Biochemist: The target is a winged helix DNA-binding protein from Novosphingobium: MRSAPPRRDSVGRRAGLTIVGAPSAPAVPAFAAPAAPALDEATIARHTVAAREFYAARRRRHKHLPADLFGEPTWDILLDLYVAGRENRRVPTTSACIGAHVPPTTALRWLRILEARGLVEREDDGRDGRRTFVHLSPAGLAAMDATLALMCQRMEDIADKILTPTAED

The starting minibinder is: SDEDEEEFASAIARLVEGGDQEALDEIVRVLRRIAKKSPEEAIEFLYLFMDGIMDHGVDIEVQ

Folding the sequences together gives this model.
Amino acid sequence: MRSAPPRRDSVGRRAGLTIVGAPSAPAVPAFAAPAAPALDEATIARHTVAAREFYAARRRRHKHLPADLFGEPTWDILLDLYVAGRENRRVPTTSACIGAHVPPTTALRWLRILEARGLVEREDDGRDGRRTFVHLSPAGLAAMDATLALMCQRMEDIADKILTPTAED
Amino acid sequence: SDEDEEEFASAIARLVEGGDQEALDEIVRVLRRIAKKSPEEAIEFLYLFMDGIMDHGVDIEVQ
Repeated sequence: MRSAPPRRDSVGRRAGLTIVGAPSAPAVPAFAAPAAPALDEATIARHTVAAREFYAARRRRHKHLPADLFGEPTWDILLDLYVAGRENRRVPTTSACIGAHVPPTTALRWLRILEARGLVEREDDGRDGRRTFVHLSPAGLAAMDATLALMCQRMEDIADKILTPTAED
Repeated sequence: SDEDEEEFASAIARLVEGGDQEALDEIVRVLRRIAKKSPEEAIEFLYLFMDGIMDHGVDIEVQ
């Protein structure tokens, strides 16, 4: 069975979306985030809903496809910490690792990378230091808000285009 | 439905692995079919789509 793809793009009738580039190496969500101005509560709520829904969508995808095809534990960690921070919940380091859905040593390595990059901060519980907690740094929070704003806007643009009835349906 | 979700996830996998425009067109057709029945469900599927393309760096353009 041959599987050579057609040479020309399969343009026919476009469905309102076009691929502008070939898939590339996985990207950590692109962000250029310097500290952003304080956001109003409505925007924070919108971003928190989006973060929760993106986290859920990643779990839903794994029902059908092997997780190792799509895994990016840093994004899962960042989404989980974003929601927790916006809901004023402290997250033990062990809970953040569970939320990454990879082996704990792998999750801890990614947490250390995120901390070294200034996106995540650790704190101890103030007693004997046996338990630690983790949260987004101010820079990490700003980066997540900037990323979620772009993602929310892109989703609105796509929804407006493809969920509005057309004669070509 | 579980069938729609499986079809949709499979199309996303093909898109992110090979950049297949036909897979993208299928994703849009499924989203539109779902939206006719349940706009709320279509938004849920849109989150699944966005997660897939962002996770693998697929760039798309709204026409």

Structural biologist: All structures and binding outcomes here are computed predictions, not assay measurements.

Biochemist: What does L15E+Q21K do to the binder?

Structural biologist: L15 rests against the target's I19, and Q21 hydrogen-bonds to the target's backbone at L17 and I19. Computed binding drops sharply. No reliable placement emerges, so new contacts are unknown. Charges may suit this greasy stretch poorly.

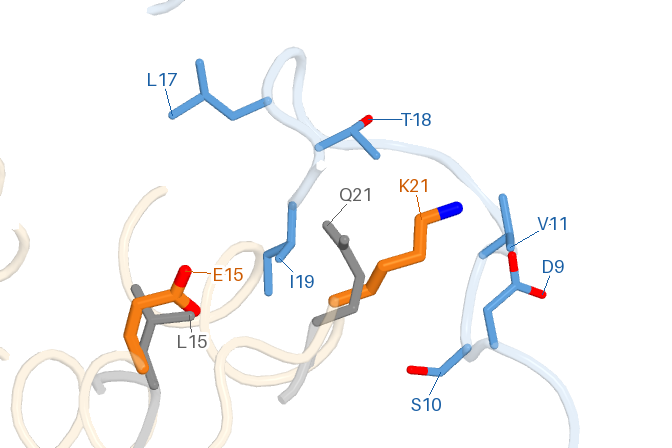
L15E+Q21K overlaid on the earlier pose near target L17, T18 and I19, with old side chains gray, new ones orange and target residues blue. Here and below, any dashes link polar atoms that lie close in one sampled model; some don't hold up in repeat predictions, and the text doesn't count them.

Biochemist: What about V28F+D55E?

Structural biologist: V28 touches target A15, L17 and I162; D55 forms salt bridges with target R58 and R61, near the like-charged E72. The modelled interface improves, making this the baseline. F28 spans target G16, L17, K161 and I162, while E55 keeps the bridges and reaches target F70. Extra reach plausibly helps at either position.

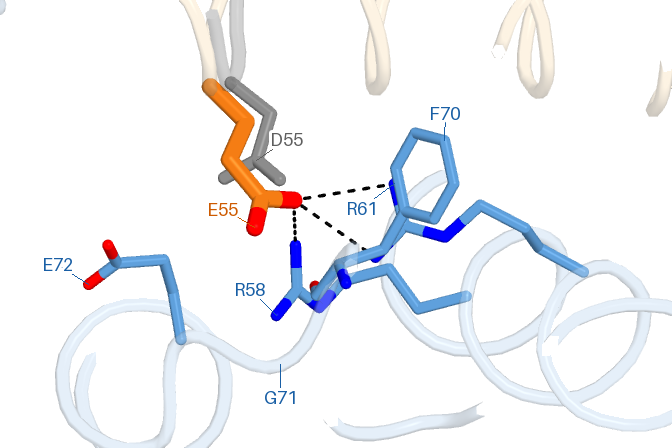
D55E with target R58, R61, F70 and E72.

Biochemist: And L15V+I60T?

Structural biologist: Both original residues contact the target's I19, and I60's backbone hydrogen-bonds to target R154. The mutant comes out far behind in the prediction. The binder repositions, and neither replacement holds a contact, perhaps because too little nonpolar surface remains to cover I19.

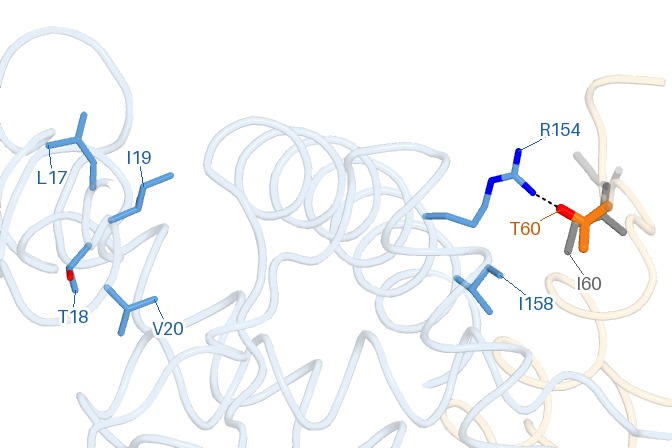
I60T with target L17, I19 and R154.

Biochemist: How does M50Y+D51S fare?

Structural biologist: M50 lies against target F54, R154 and M155, and D51 pairs with target R58 and R61. Predicted binding is essentially unchanged, so the baseline stays. Y50 adds target M151 and I158, while S51 touches R58 without salt bridges. Gain and loss may cancel.

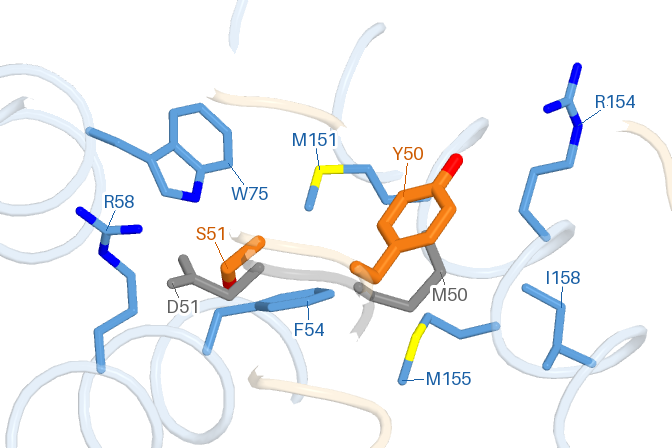
M50Y+D51S with target F54, R58, M151 and I158.

Biochemist: What happens with D51N+E61W?

Structural biologist: D51 has those salt bridges; E61 pairs backbone to backbone with target T18 and touches V20. Computed binding goes down. In an altered pose, N51 hydrogen-bonds to target W75 and F54's backbone, while W61 loses contact. Since the previous mutant tolerates an uncharged position 51, I suspect disrupted strand pairing.

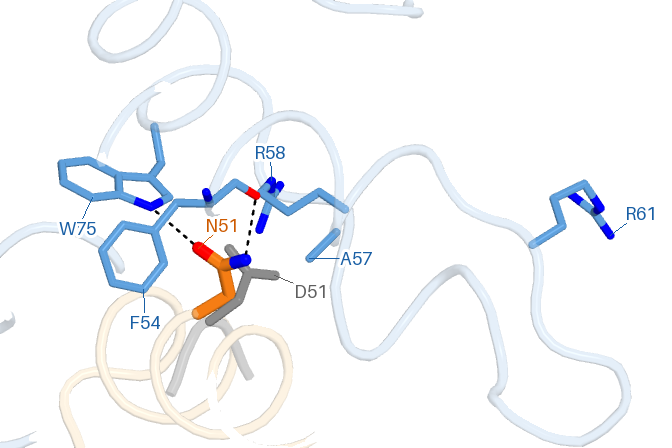
D51N with target F54, R58, R61 and W75.

Biochemist: And L48I+M54H?

Structural biologist: L48 touches the target's R61, and M54 its M151. This pair comes out ahead in the prediction and becomes the baseline. I48 meets target A57, and H54 contacts target W75 as well as M151. A ring may suit the neighbouring tryptophan, though neither mutation is isolated.

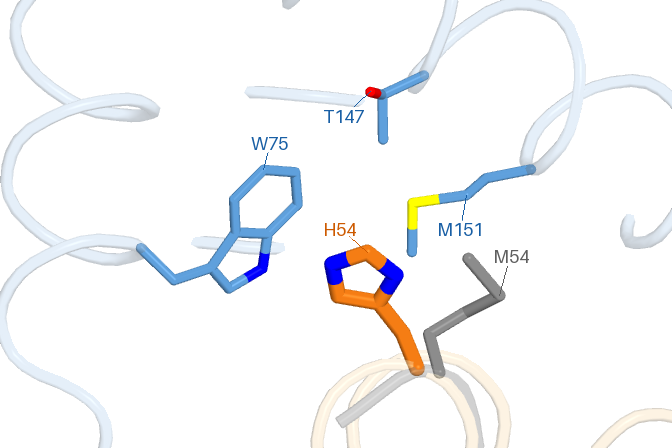
M54H with target W75, T147 and M151.

Biochemist: What does Q21M+L24M do?

Structural biologist: Q21 hydrogen-bonds to the target's backbone, and L24 covers target L17, T18 and I19. The modelled interface deteriorates badly. The binder moves, leaving neither methionine in lasting contact. Methionine's side chain cannot replace glutamine's hydrogen bonds, a likely part of the cost.

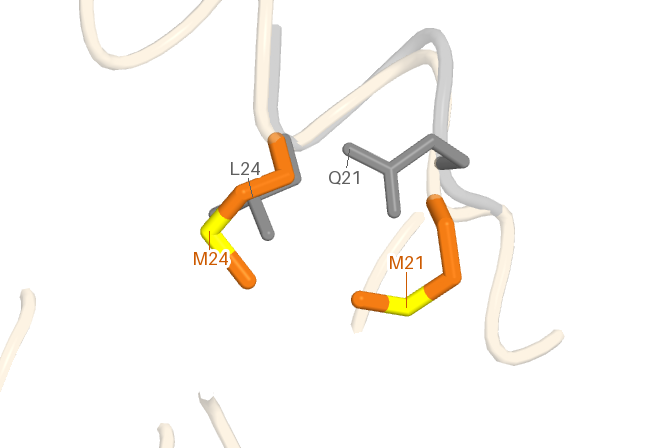
Q21M+L24M, with the old binder overlaid on the new pose and no target residue near enough to draw.

Biochemist: How about F28Y+I60V?

Structural biologist: F28 nestles among target A15, G16, L17, K161 and I162; I60 meets target T18, I19 and R154. Predicted binding is greatly reduced. The pose changes, with Y28 touching target I158 instead and V60 disengaged. The hydroxyl may fit poorly, or valine may be too short.

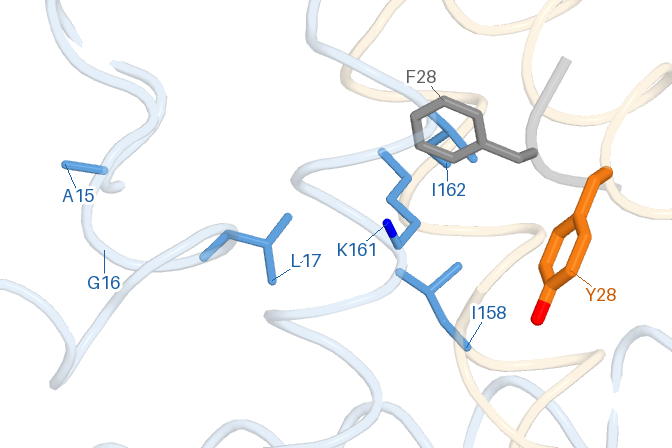
F28Y with target L17, I158, K161 and I162.

Biochemist: And I12L+R32K?

Structural biologist: I12 contacts target L65 and F70. R32 touches target I162, hydrogen-bonds to T166 and pairs with D169. Computed binding goes up, and this becomes the baseline. L12 keeps only F70, and K32 only I162. Binder F49 trades target L17 for I158, but the contacts don't explain the gain.

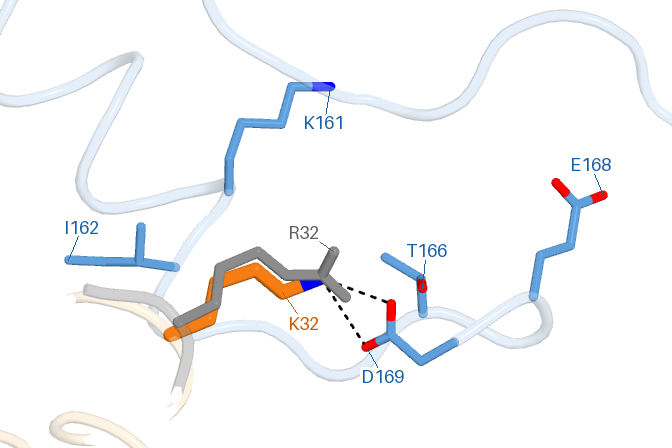
R32K with target I162, T166 and D169.

Biochemist: What about F28Y+E61D?

Structural biologist: F28 sits between target L17 and I162, and E61 pairs with the backbone of target T18. The combination is predicted to be harmful. The binder shifts, Y28 again meets target I158, and D61 only grazes target R154. The recurring displacement casts suspicion on tyrosine, without isolating it.

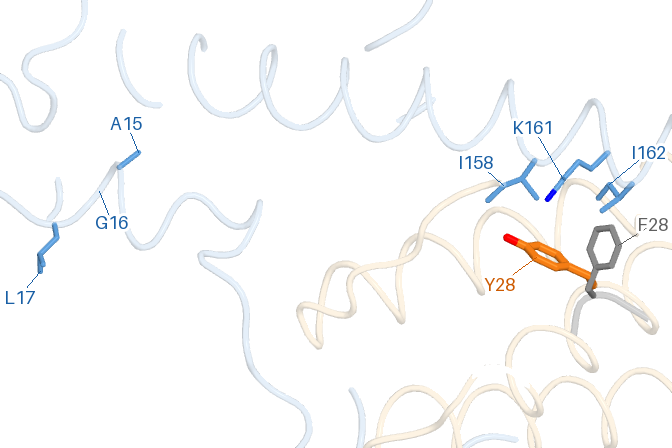
F28Y with target A15, L17, I158 and I162.

Biochemist: How does A13L+V16L do?

Structural biologist: A13 touches the target's P66, and V16 its F70. These are predicted to be harmless but no better, so the baseline stands. L13 adds target L65 and L69, and L16 retains F70. Losses elsewhere, including binder E17's contact with L69, may offset the addition.

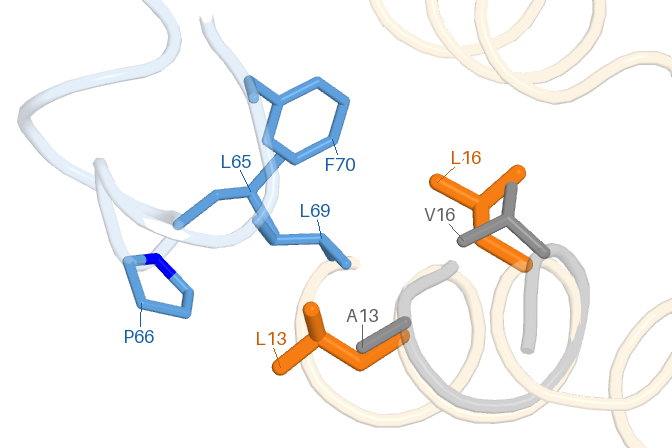
A13L+V16L with target L65, P66, L69 and F70.

Biochemist: And G19R+G52S?

Structural biologist: G19 only brushes target I19 and P23, and G52 target F70. Computed binding holds about level, and neither is kept. R19 hydrogen-bonds to target V20's backbone and S52 meets F70, but binder V16 loses F70, possibly an even trade.

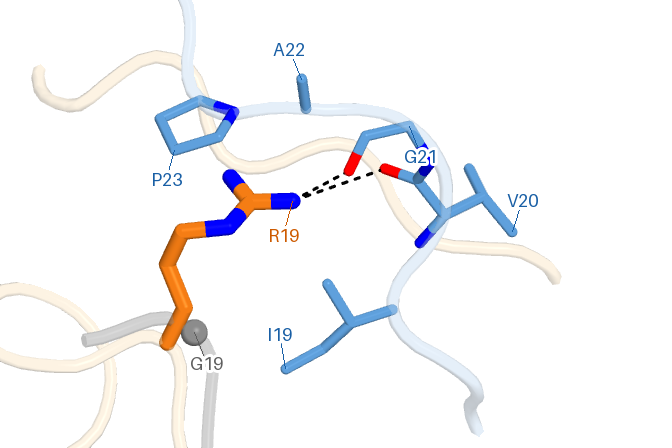
G19R with target I19, V20 and P23.

Biochemist: What about G19R+L46A?

Structural biologist: G19 is peripheral, whereas L46 lies against target M155, I158 and A159. Predicted binding is reduced. R19 skims target I19 through A22, and A46 retains only M155. G19R appears tolerable in the previous mutant, so the lost leucine bulk is the likelier cause.

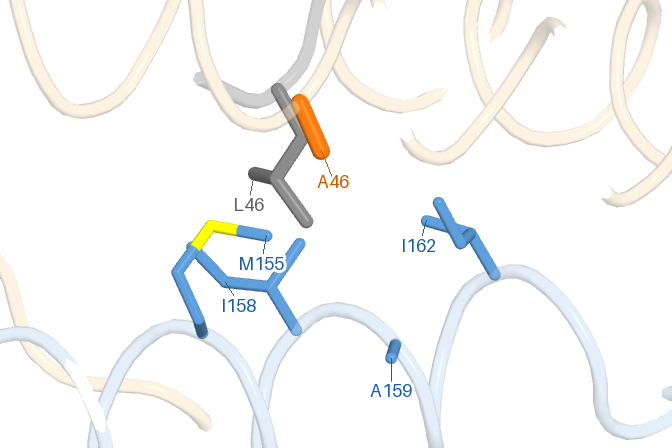
L46A with target M155, I158 and A159.

Biochemist: And L31A+E44R?

Structural biologist: L31 contacts the target's I162, and E44 its R60. This mutant falls behind in the prediction. A31 still touches I162, but R44 puts positive charge beside R60. Repulsion, the smaller side chain at 31, or both could be responsible.

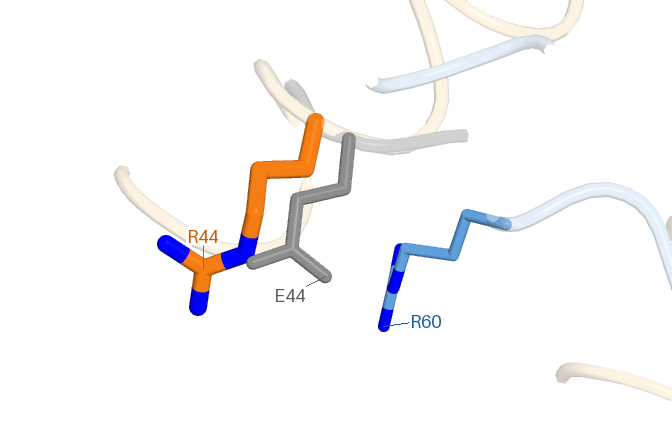
E44R with target R60.

Biochemist: What comes of G52K+D59E?

Structural biologist: G52 grazes target F70; D59 pairs with target V20's backbone and forms a salt bridge with target R154. The modelled interface deteriorates. E59 keeps the backbone pairing but loses the bridge, K52 finds no stable partner, and binder V16 and E55 lose F70. Longer side chains may disturb the fit at either position.

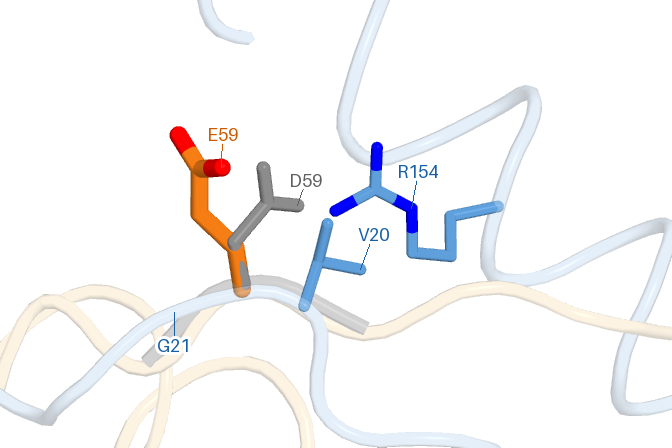
D59E with target V20, G21 and R154.

Biochemist: How about Y47F+E55D?

Structural biologist: Y47 touches target E53, F54 and M155. E55 bridges to target R58 and R61 and contacts the F70 to E72 loop. Computed binding goes down. F47 keeps its partners and adds target A50; D55 keeps the bridges but loses F70 and E72. That suggests reach matters at 55, though tyrosine's hydroxyl could matter too.

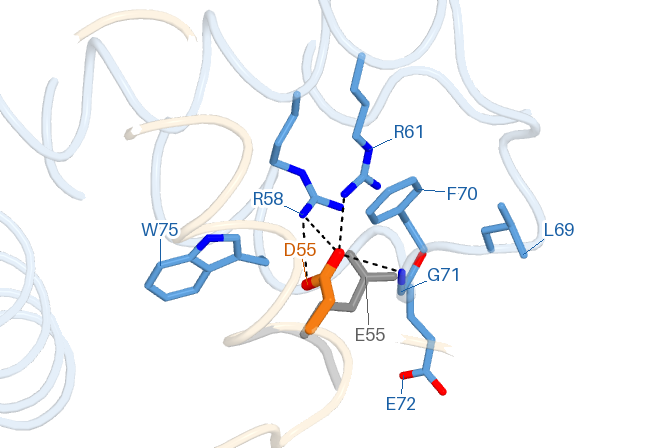
E55D with target R58, R61, F70 and E72.

Biochemist: And F28R+E55R?

Structural biologist: F28 links the target's L17 and I162 regions, and E55 pairs with its arginines. Predicted binding falls steeply. R28 retains only I162. R55 contacts target A27, F70, E72 and W75, but sits against the like-charged R58. Lost aromatic packing and charge repulsion probably outweigh those contacts.

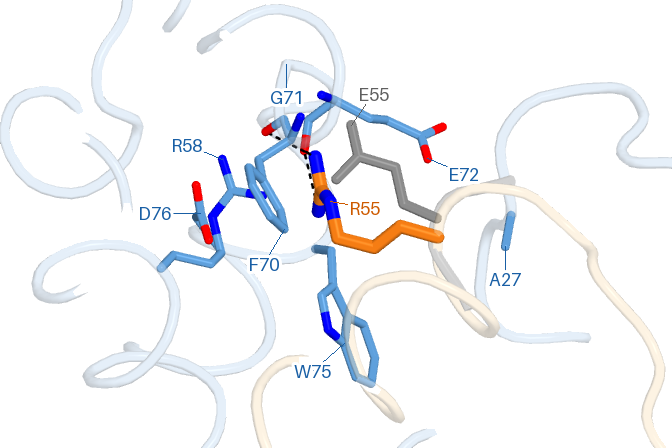
E55R with target A27, R58, F70, E72 and W75.

Biochemist: Which design is best overall?

Structural biologist: The baseline carrying I12L+V28F+R32K+L48I+M54H+D55E comes out far ahead of the start in the prediction, with a confidently modelled interface: SDEDEEEFASALARLVEGGDQEALDEIFRVLKRIAKKSPEEAIEFLYIFMDGIHEHGVDIEVQ

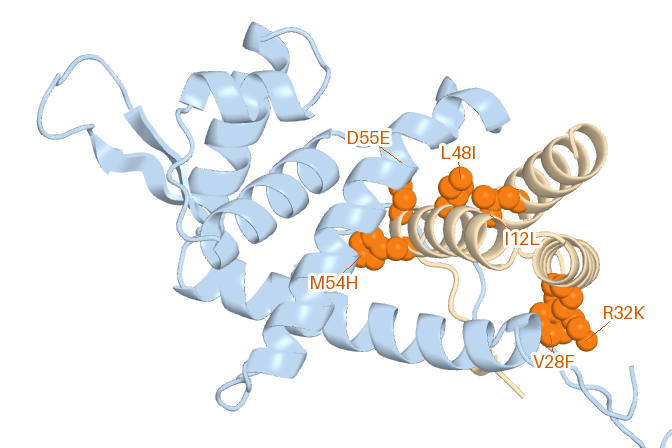
The final complex, with the target pale blue, the binder pale orange and the changed side chains as orange spheres.

Biochemist: What does this target want from a binder?

Structural biologist: With the caveat that the mutations come in pairs, the predictions favor a firm hold on the target's G16 to V20 stretch: nonpolar binder residues L15, L24 and I60, hydrogen bonds from Q21, and backbone pairing from D59, E61 and Q63. They favor phenylalanine at binder position 28, between target L17 and I162, and bulky side chains at 46, 47 and 50 around target M155. Near target R58, R61 and W75, they favor glutamate at 55 and the I48 and H54 combination, while D51's charge looks negotiable.

They disfavor mutants that shrink binder positions 15, 46 or 60, replace Q21 or E61, put tyrosine or arginine at 28, or bring positive charge up to the target's arginines. Extra contacts at the edges do not by themselves raise predicted binding.